The surface that the binder covered on the target, the UPF0122 protein Awo_c21190 from Bacillota, was mostly helical, with aromatic and leucine side chains set among acidic residues and lysines. The structures and binding outcomes described here were all computed, with no measured affinities behind them.

Target sequence: MEKKVGEQYLFDFYGELLTEKQKRILEYYYDDDYSLAEIAEVMSVTRQGIFDVIKRSKAMMEAYEEKLGLIAKFLKSQILLGEIEENLLACVVREKDEQLKSELMLLVEKLKKVSEEN

Starting design, a 77-residue minibinder: SYNSFSYEDTIFYYYLMALKELIKIEPSKEASKAAKEAEDLLKYGHDTMSKKEFEKKRKEIVKKLGKKAKEIEEALQ

The predicted pose of the binder on its target:
């Protein structure tokens, strides 16, 4: 499960760099949670053929991450955004001016939206 | 009018950042122009076109940048 979740990031960030066939197979696999057998049946190809495509596609996406580091940059930014959010919430807790508290909470809510998937 | 900044917008932004770093390694007028188009789309696109049009243009730009990323990756091997 954690392995497939990390592979979902690979597909999210690099899937557009794959061929259309690779992208379609990985959509079934990562987005729709199809088994290899189910994908093979839907696409009228062998299960081994689907496995080979997924393996090659993953290797290509891993090579892109090694060169570009997009996932690493994204995860680092999410950590930093989380730290900023915690600091803002601490300011809200200490703030006595109700108008300023309300304004700070609006910033916290905007920051949460940046951090969340849409 | 401001639209929410989506997860796909975030991915697109990081993709653009990475391509700017690759352009520094192997400068290209075509890549720089595509990166400028991507910046303009992120800054103004949500306010100047429909969601469908935005997604279509984003996908077209990603395709152009993806072709350049593949060419640069092959040259770096």
């Amino acid at each position: 499960m954690e392995k497939k979740v990390g592979e979902q990031y690979l597909f999210d960030f690099y899937g557009e760099l794959l061929t259309e066939k690779q992208k379609r197979i990985l959509e079934y696999y990562y987005d729709d949670d199809y088994s290899l057998a189910e994908i093979a049946e839907v696409m009228s190809v062998t299960r081994q053929g689907i496995f080979d495509v997924i393996k090659r596609s993953k290797a290509m996406m891993e090579a892109y991450e090694e060169k570009l580091g997009l996932i690493a940059k994204f995860l680092k930014s999410q950590i930093l955004l989380g730290e900023i959010e915690e600091n803002l919430l601490a300011c809200v807790v200490r703030e006595k001016d109700e108008q300023l508290k309300s304004e700070l909470m609006l910033l916290v809510e905007k920051l949460k939206k940046v951090s969340e998937e849409n | 009018s401001y639209n929410s900044f989506s997860y796909e917008d975030t991915i697109f932004y990081y993709y653009l950042m990475a391509l700017k770093e690759l352009i520094k390694i192997e400068p290209s007028k075509e890549a720089s122009k595509a990166a400028k188009e991507a910046e303009d789309l992120l800054k103004y696109g949500h306010d100047t076109m429909s969601k469908k049009e935005f997604e279509k243009k984003r996908k077209e730009i990603v395709k152009k940048l993806g072709k350049k990323a593949k060419e640069i990756e092959e040259a770096l091997q």

The starting design could not be placed on the target with confidence. Each variant was made from the best design so far and compared with it, and every substitution was in the binder.

S6N/A18G, which changed a loop near the N-terminus and a position in helix 1, was predicted to impair binding. Neither this variant nor the start had a reliable pose, so contacts could not explain the result. Glycine tends to destabilize helices, but its effect was not separated from that of S6N. Neither substitution was kept.

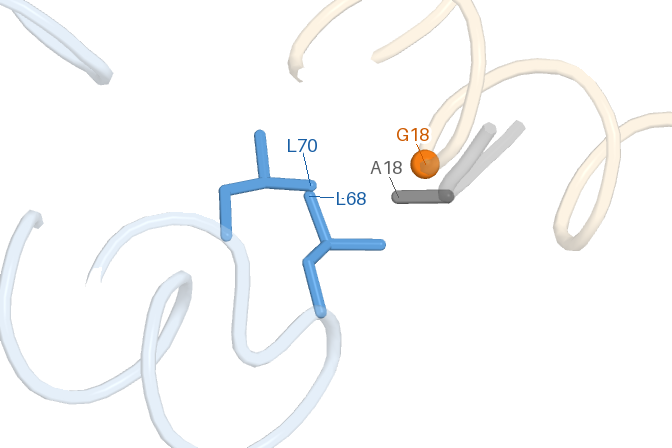
A18G is shown near target L68 and L70, with the old side chain in gray, the new one in orange and the target's residues in blue. Only one of the repeated predictions is pictured each time, with dashes for its possible hydrogen bonds; the text counts only contacts that most of the models share.

Y15Q, in helix 1, was predicted to improve binding greatly. The binder now took up a defined position, with its Q15 hydrogen-bonded to the backbone of target F13. Glutamine is slimmer and more flexible than tyrosine, so the gain may have come from removing a ring that did not fit, from the new bond, or from both. This became the best design so far.

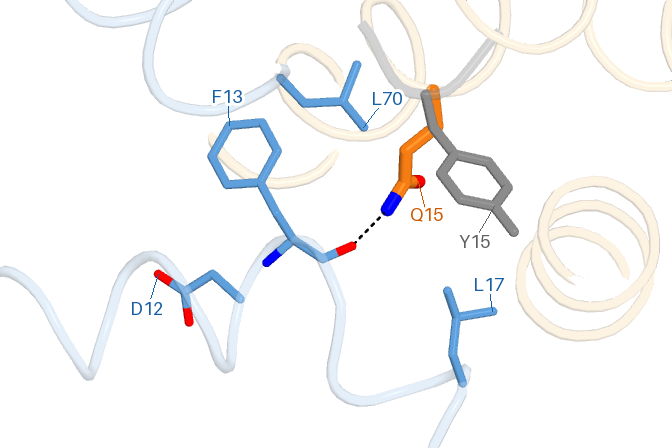
Y15Q is shown with target D12, F13, L17 and L70.

I11V/E73L, in helices 1 and 3 respectively, left predicted binding about the same. Binder I11 had rested against target D12 and F13, whereas the shorter valine reached only F13. Binder position 73 traded a salt bridge with target K67 for packing against target Y64. Elsewhere, binder Q15 gained a hydrogen bond to the backbone of target D12, and binder K59 moved away from target E16 and K23. Gains and losses may have cancelled, and the pair was set aside.

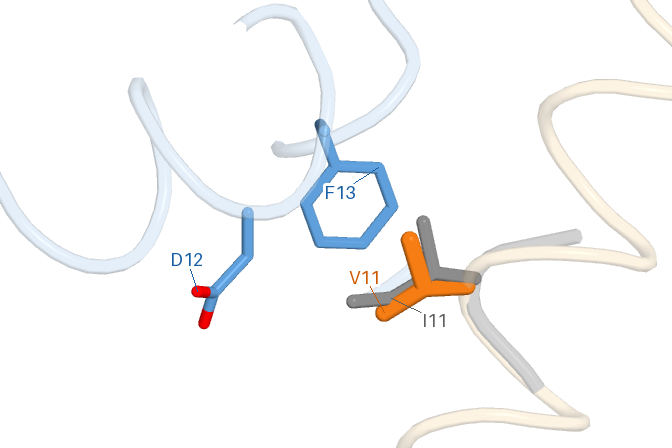
I11V appears beside target D12 and F13.

V62A/E73L, both in helix 3, was predicted to improve binding and was carried forward. The alanine only grazed target E16, where valine had packed, and the leucine again exchanged the salt bridge with target K67 for contact with target Y64. Binder K70 settled against target L17, while binder Y14 lost a hydrogen bond to target S77. Binder K59 left target E16 and K23, and binder K63 came near the positive charge of K23 instead. A smaller residue at 62 may have let helix 3 sit better, although neither substitution was tested alone.

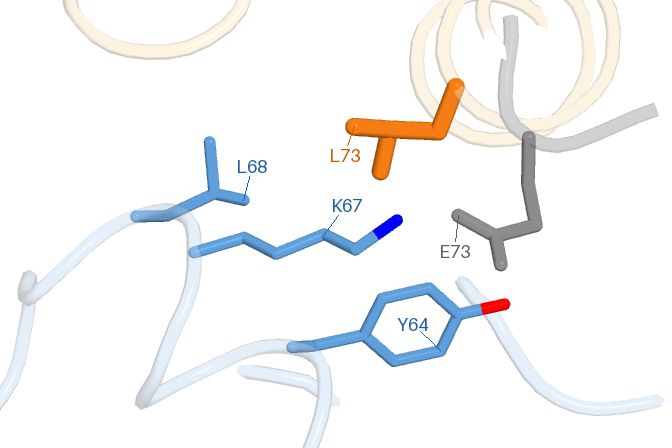
E73L is shown with target Y64, K67 and L68, with the old binder laid onto the new pose.

With K63H, in helix 3, predicted binding was essentially unchanged. The lysine had sat close to target K23, a like charge, and the histidine formed a hydrogen bond to target E16 instead. That exchange looked favorable, so the contacts did not explain the lack of a gain. The lysine stayed.

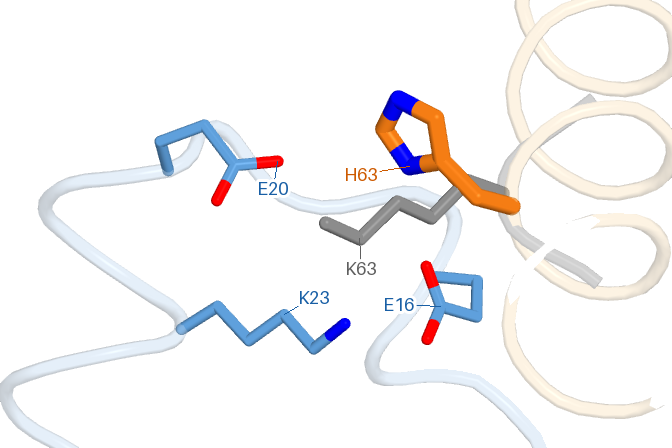
K63H is drawn with target E16, E20 and K23.

S6K/Y14I was predicted to impair binding severely. Binder S6, in the loop, had only brushed target E117 and N118, but binder Y14 in helix 1 had lain against target F13, K73 and F74. After the change, the binder had no dependable placement. A branched isoleucine probably could not replace a flat ring among those side chains, though S6K may have contributed. The pair was dropped.

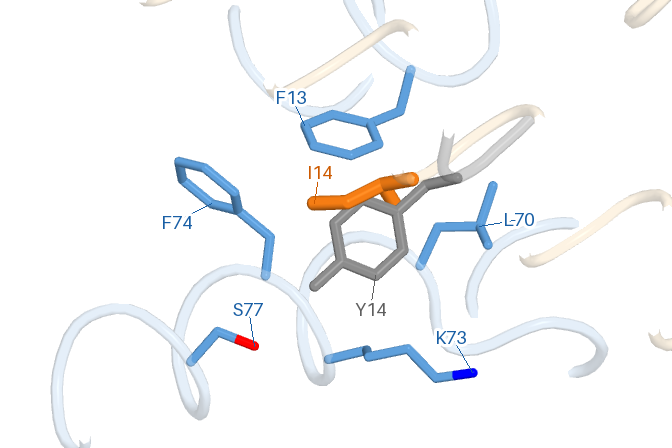
Y14I is shown among target F13, L70, K73, F74 and S77.

For Y14K/K70L, the prediction was greatly impaired binding, and the variant was not kept. It removed both the binder's ring against target F13, K73 and F74 and its helix 3 lysine against target L17, and no trustworthy pose remained. A lysine at 14 would bring a positive charge toward two phenylalanines and another lysine, a plausible mismatch, but the two substitutions could not be judged separately.

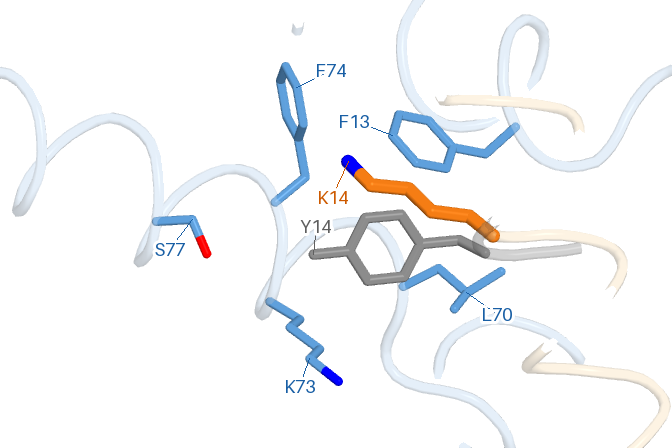
Y14K appears with target F13, L70, K73, F74 and S77.

F5K, in the N-terminal loop, was predicted to improve binding and joined the best design so far. Phenylalanine and lysine each made only glancing contact with target E117, so the contacts offered little explanation. Lysine may have been better suited to a position at the edge of the interface near an acidic residue, but no salt bridge was seen.

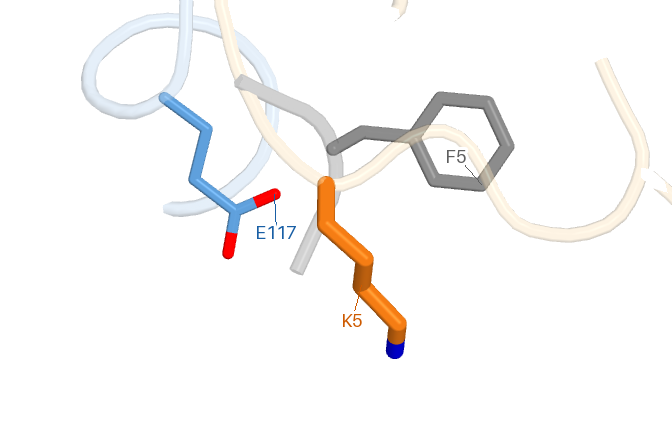
F5K is shown next to target E117.

Q15L, in helix 1, made no appreciable difference to predicted binding. The hydrogen bond to the backbone of target F13 gave way to light contact with target E16, L17 and L70. Binder T10, Y14 and A69 gained packing against target N118, L70 and L17 respectively, and binder K63 moved away from target K23. The hydrogen bond thus appeared replaceable, which suggested that Y15Q had helped largely by removing the tyrosine. Glutamine was retained.

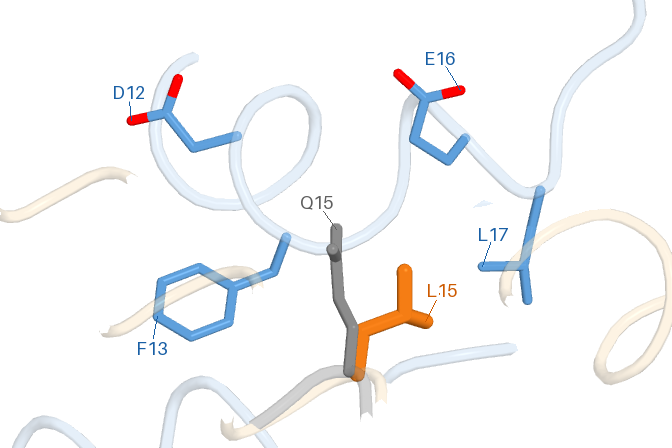
Q15L is drawn with target D12, F13, E16 and L17.

A18M, also in helix 1, was predicted neither to improve nor to impair binding. Alanine had touched target L70, and the longer methionine reached target L17 and L68 as well. However, binder L22 lost its own packing against target L68. The methionine may have redistributed contact across these leucines without a net benefit, and the alanine remained.

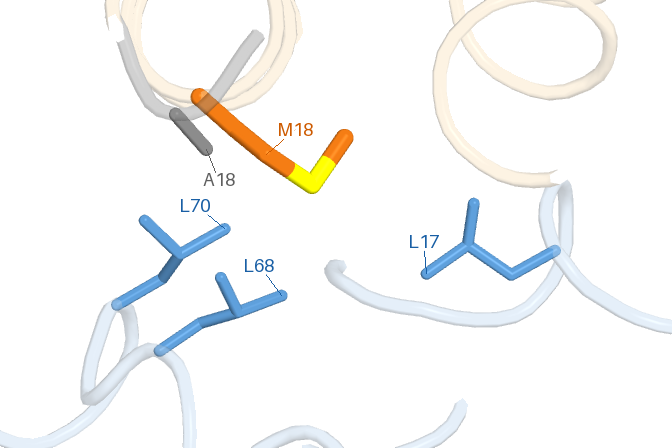
A18M is shown with target L17, L68 and L70.

Y14E, made alone, was predicted to impair binding sharply and was discarded. The glutamate still lay against target F13 and K73 and even formed a salt bridge with K73, but it lost the tyrosine's contact with target F74. This variant isolated the importance of binder position 14. A charge pair was apparently poor compensation for an aromatic ring, perhaps because a carboxylate is costly to strip of water beside phenylalanines.

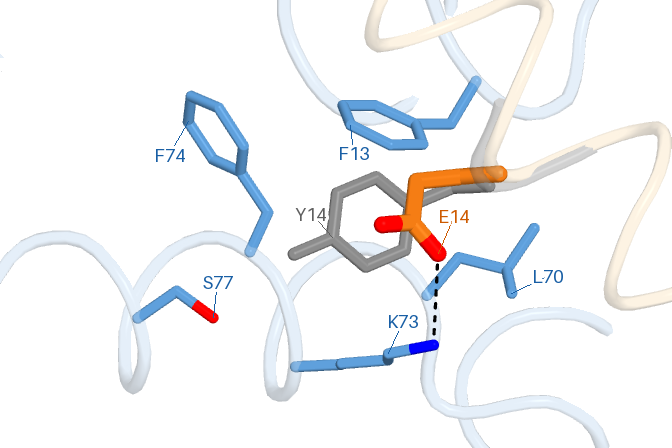
Y14E is shown among target F13, L70, K73, F74 and S77.

Y14T/A62E, spanning helices 1 and 3, brought a large predicted impairment of binding. The binder could no longer be positioned with any certainty. Threonine was probably too small to span target F13, K73 and F74 as tyrosine had, and the new glutamate would have put a negative charge where alanine had skimmed target E16. Either could have done harm, and neither was kept.

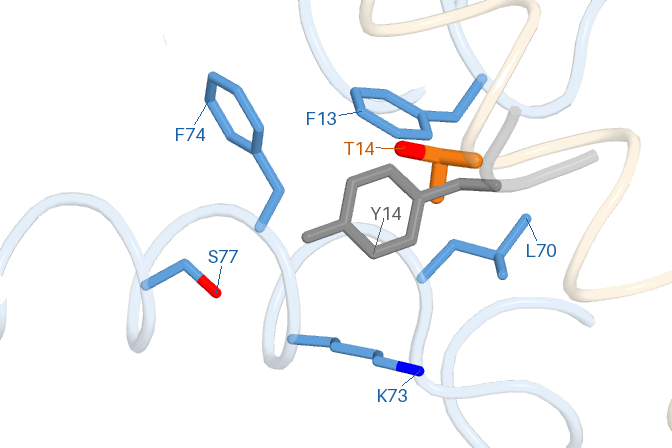
Y14T is drawn with target F13, L70, K73, F74 and S77.

K5R/K70M was predicted to impair binding by a wide margin and was left behind. In the loop, arginine made no lasting contact where lysine had brushed target E117. In helix 3, methionine lay against target Y64, K67 and L68 instead of L17. Binder A18 and L22 also lost their packing against target L70 and L68 respectively, and binder K63 moved away from target K23. These scattered changes suggested a shift of the whole binder, possibly driven by the methionine, though it was not tested alone.

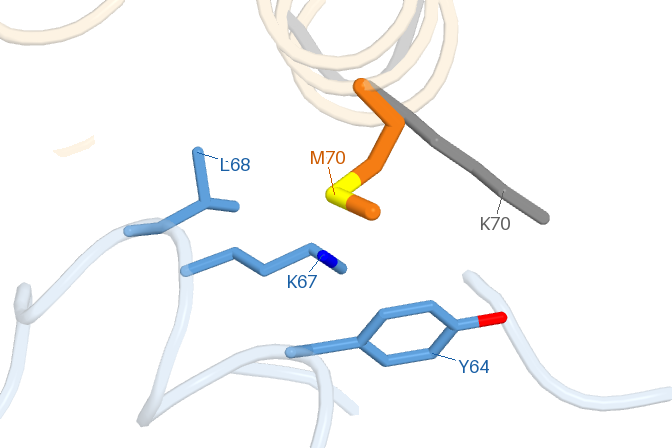
K70M appears with target Y64, K67 and L68, with the old binder superimposed on the new pose.

K63R/A69I, both in helix 3, was predicted to improve binding. Binder R63 remained near target K23, as the lysine had, but it also packed against target E16, formed salt bridges with target E16 and E20, and hydrogen-bonded to the backbone of target E16 and L18. Arginine's broad guanidinium group can serve several acceptors at once, which likely suited this acidic patch. Binder I69 rested against target L17, which alanine had scarcely reached, while binder L22 eased away from target L68. Both substitutions were carried forward, with their separate contributions unknown.

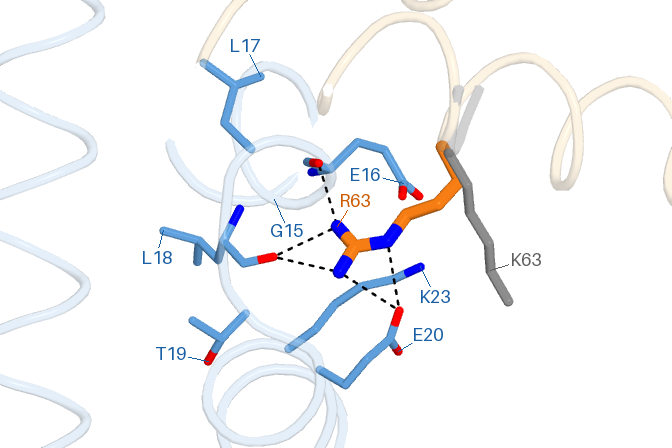
K63R is shown with target G15, E16, L17, L18, T19, E20 and K23.

L22W, in helix 1, was predicted to impair binding greatly. Leucine had been in marginal contact with target L68, and tryptophan packed against it more fully, so the contacts did not account for the loss. The bulky indole may have been hard to accommodate, either at the interface or within the binder's own fold. Leucine was kept.

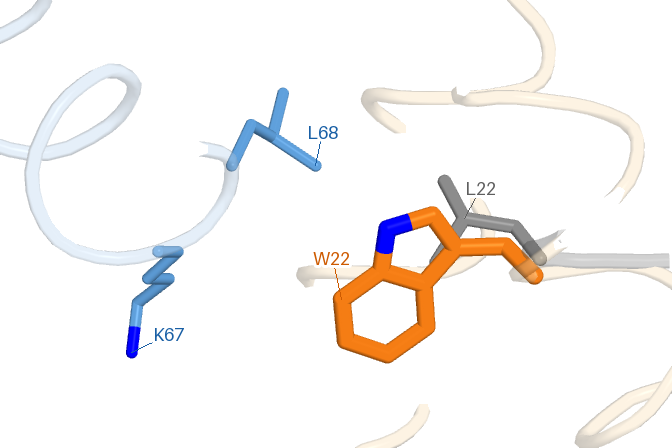
L22W is drawn beside target K67 and L68.

With K70F, in helix 3, binding was predicted to be impaired. Lysine had packed against target L17, whereas phenylalanine only grazed target L17 and Y64. Farther away, binder Y7 lost its backbone-to-backbone hydrogen bond with target E117. Since the variants carrying leucine or methionine at 70 had also fared badly, albeit with second substitutions, this position may have needed a flexible chain with a charged tip. The substitution was not adopted.

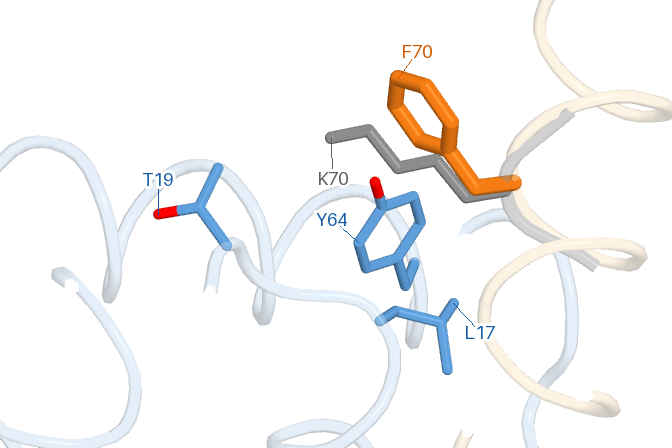
K70F is shown with target L17, T19 and Y64.

The best design overall was the one produced by K63R/A69I. It differed from the start by F5K/Y15Q/V62A/K63R/A69I/E73L, a combination predicted to improve binding greatly, and its interface was modelled with confidence.

Final sequence: SYNSKSYEDTIFYYQLMALKELIKIEPSKEASKAAKEAEDLLKYGHDTMSKKEFEKKRKEIARKLGKKIKEILEALQ

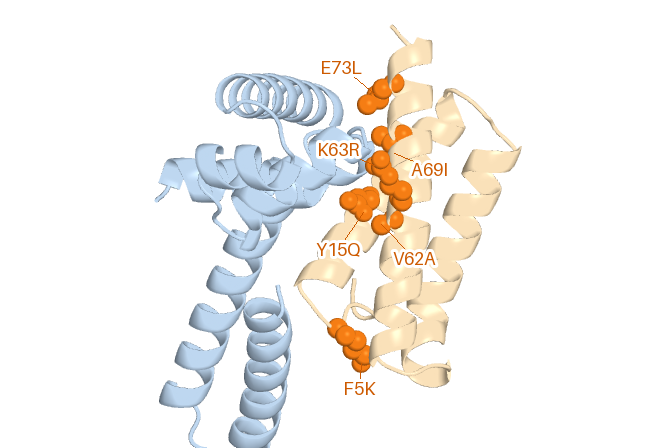
The whole final complex is shown with the target in pale blue, the binder in pale orange and the side chains that differ from the start as orange spheres.

The predictions favored a binder that engaged this target with two helices. On helix 1, they called for tyrosine at 14, against target F13, K73 and F74, and for glutamine or leucine rather than tyrosine at 15. Binder Y7 lay against target Y9, D12, F74 and N118, with hydrogen bonds to target D12 and the E117 backbone. Binder T10 met target F74 and N118, binder I11 covered target D12 and F13, and alanine at 18 sufficed against target L70. Positions 7 and 10 were never varied, so their roles rested on contacts alone.

On helix 3, the favored combination, assembled from paired substitutions, was a small residue at 62, arginine at 63 facing target E16 and E20, and aliphatic side chains at 69 and 73, the first against target L17 and the second against target Y64 and L68. Lysine was preferred at binder 70, and over phenylalanine at loop position 5. The predictions argued against giving up the ring at 14, even for a salt bridge, against tryptophan at 22, and against phenylalanine, and possibly other hydrophobic residues, at 70.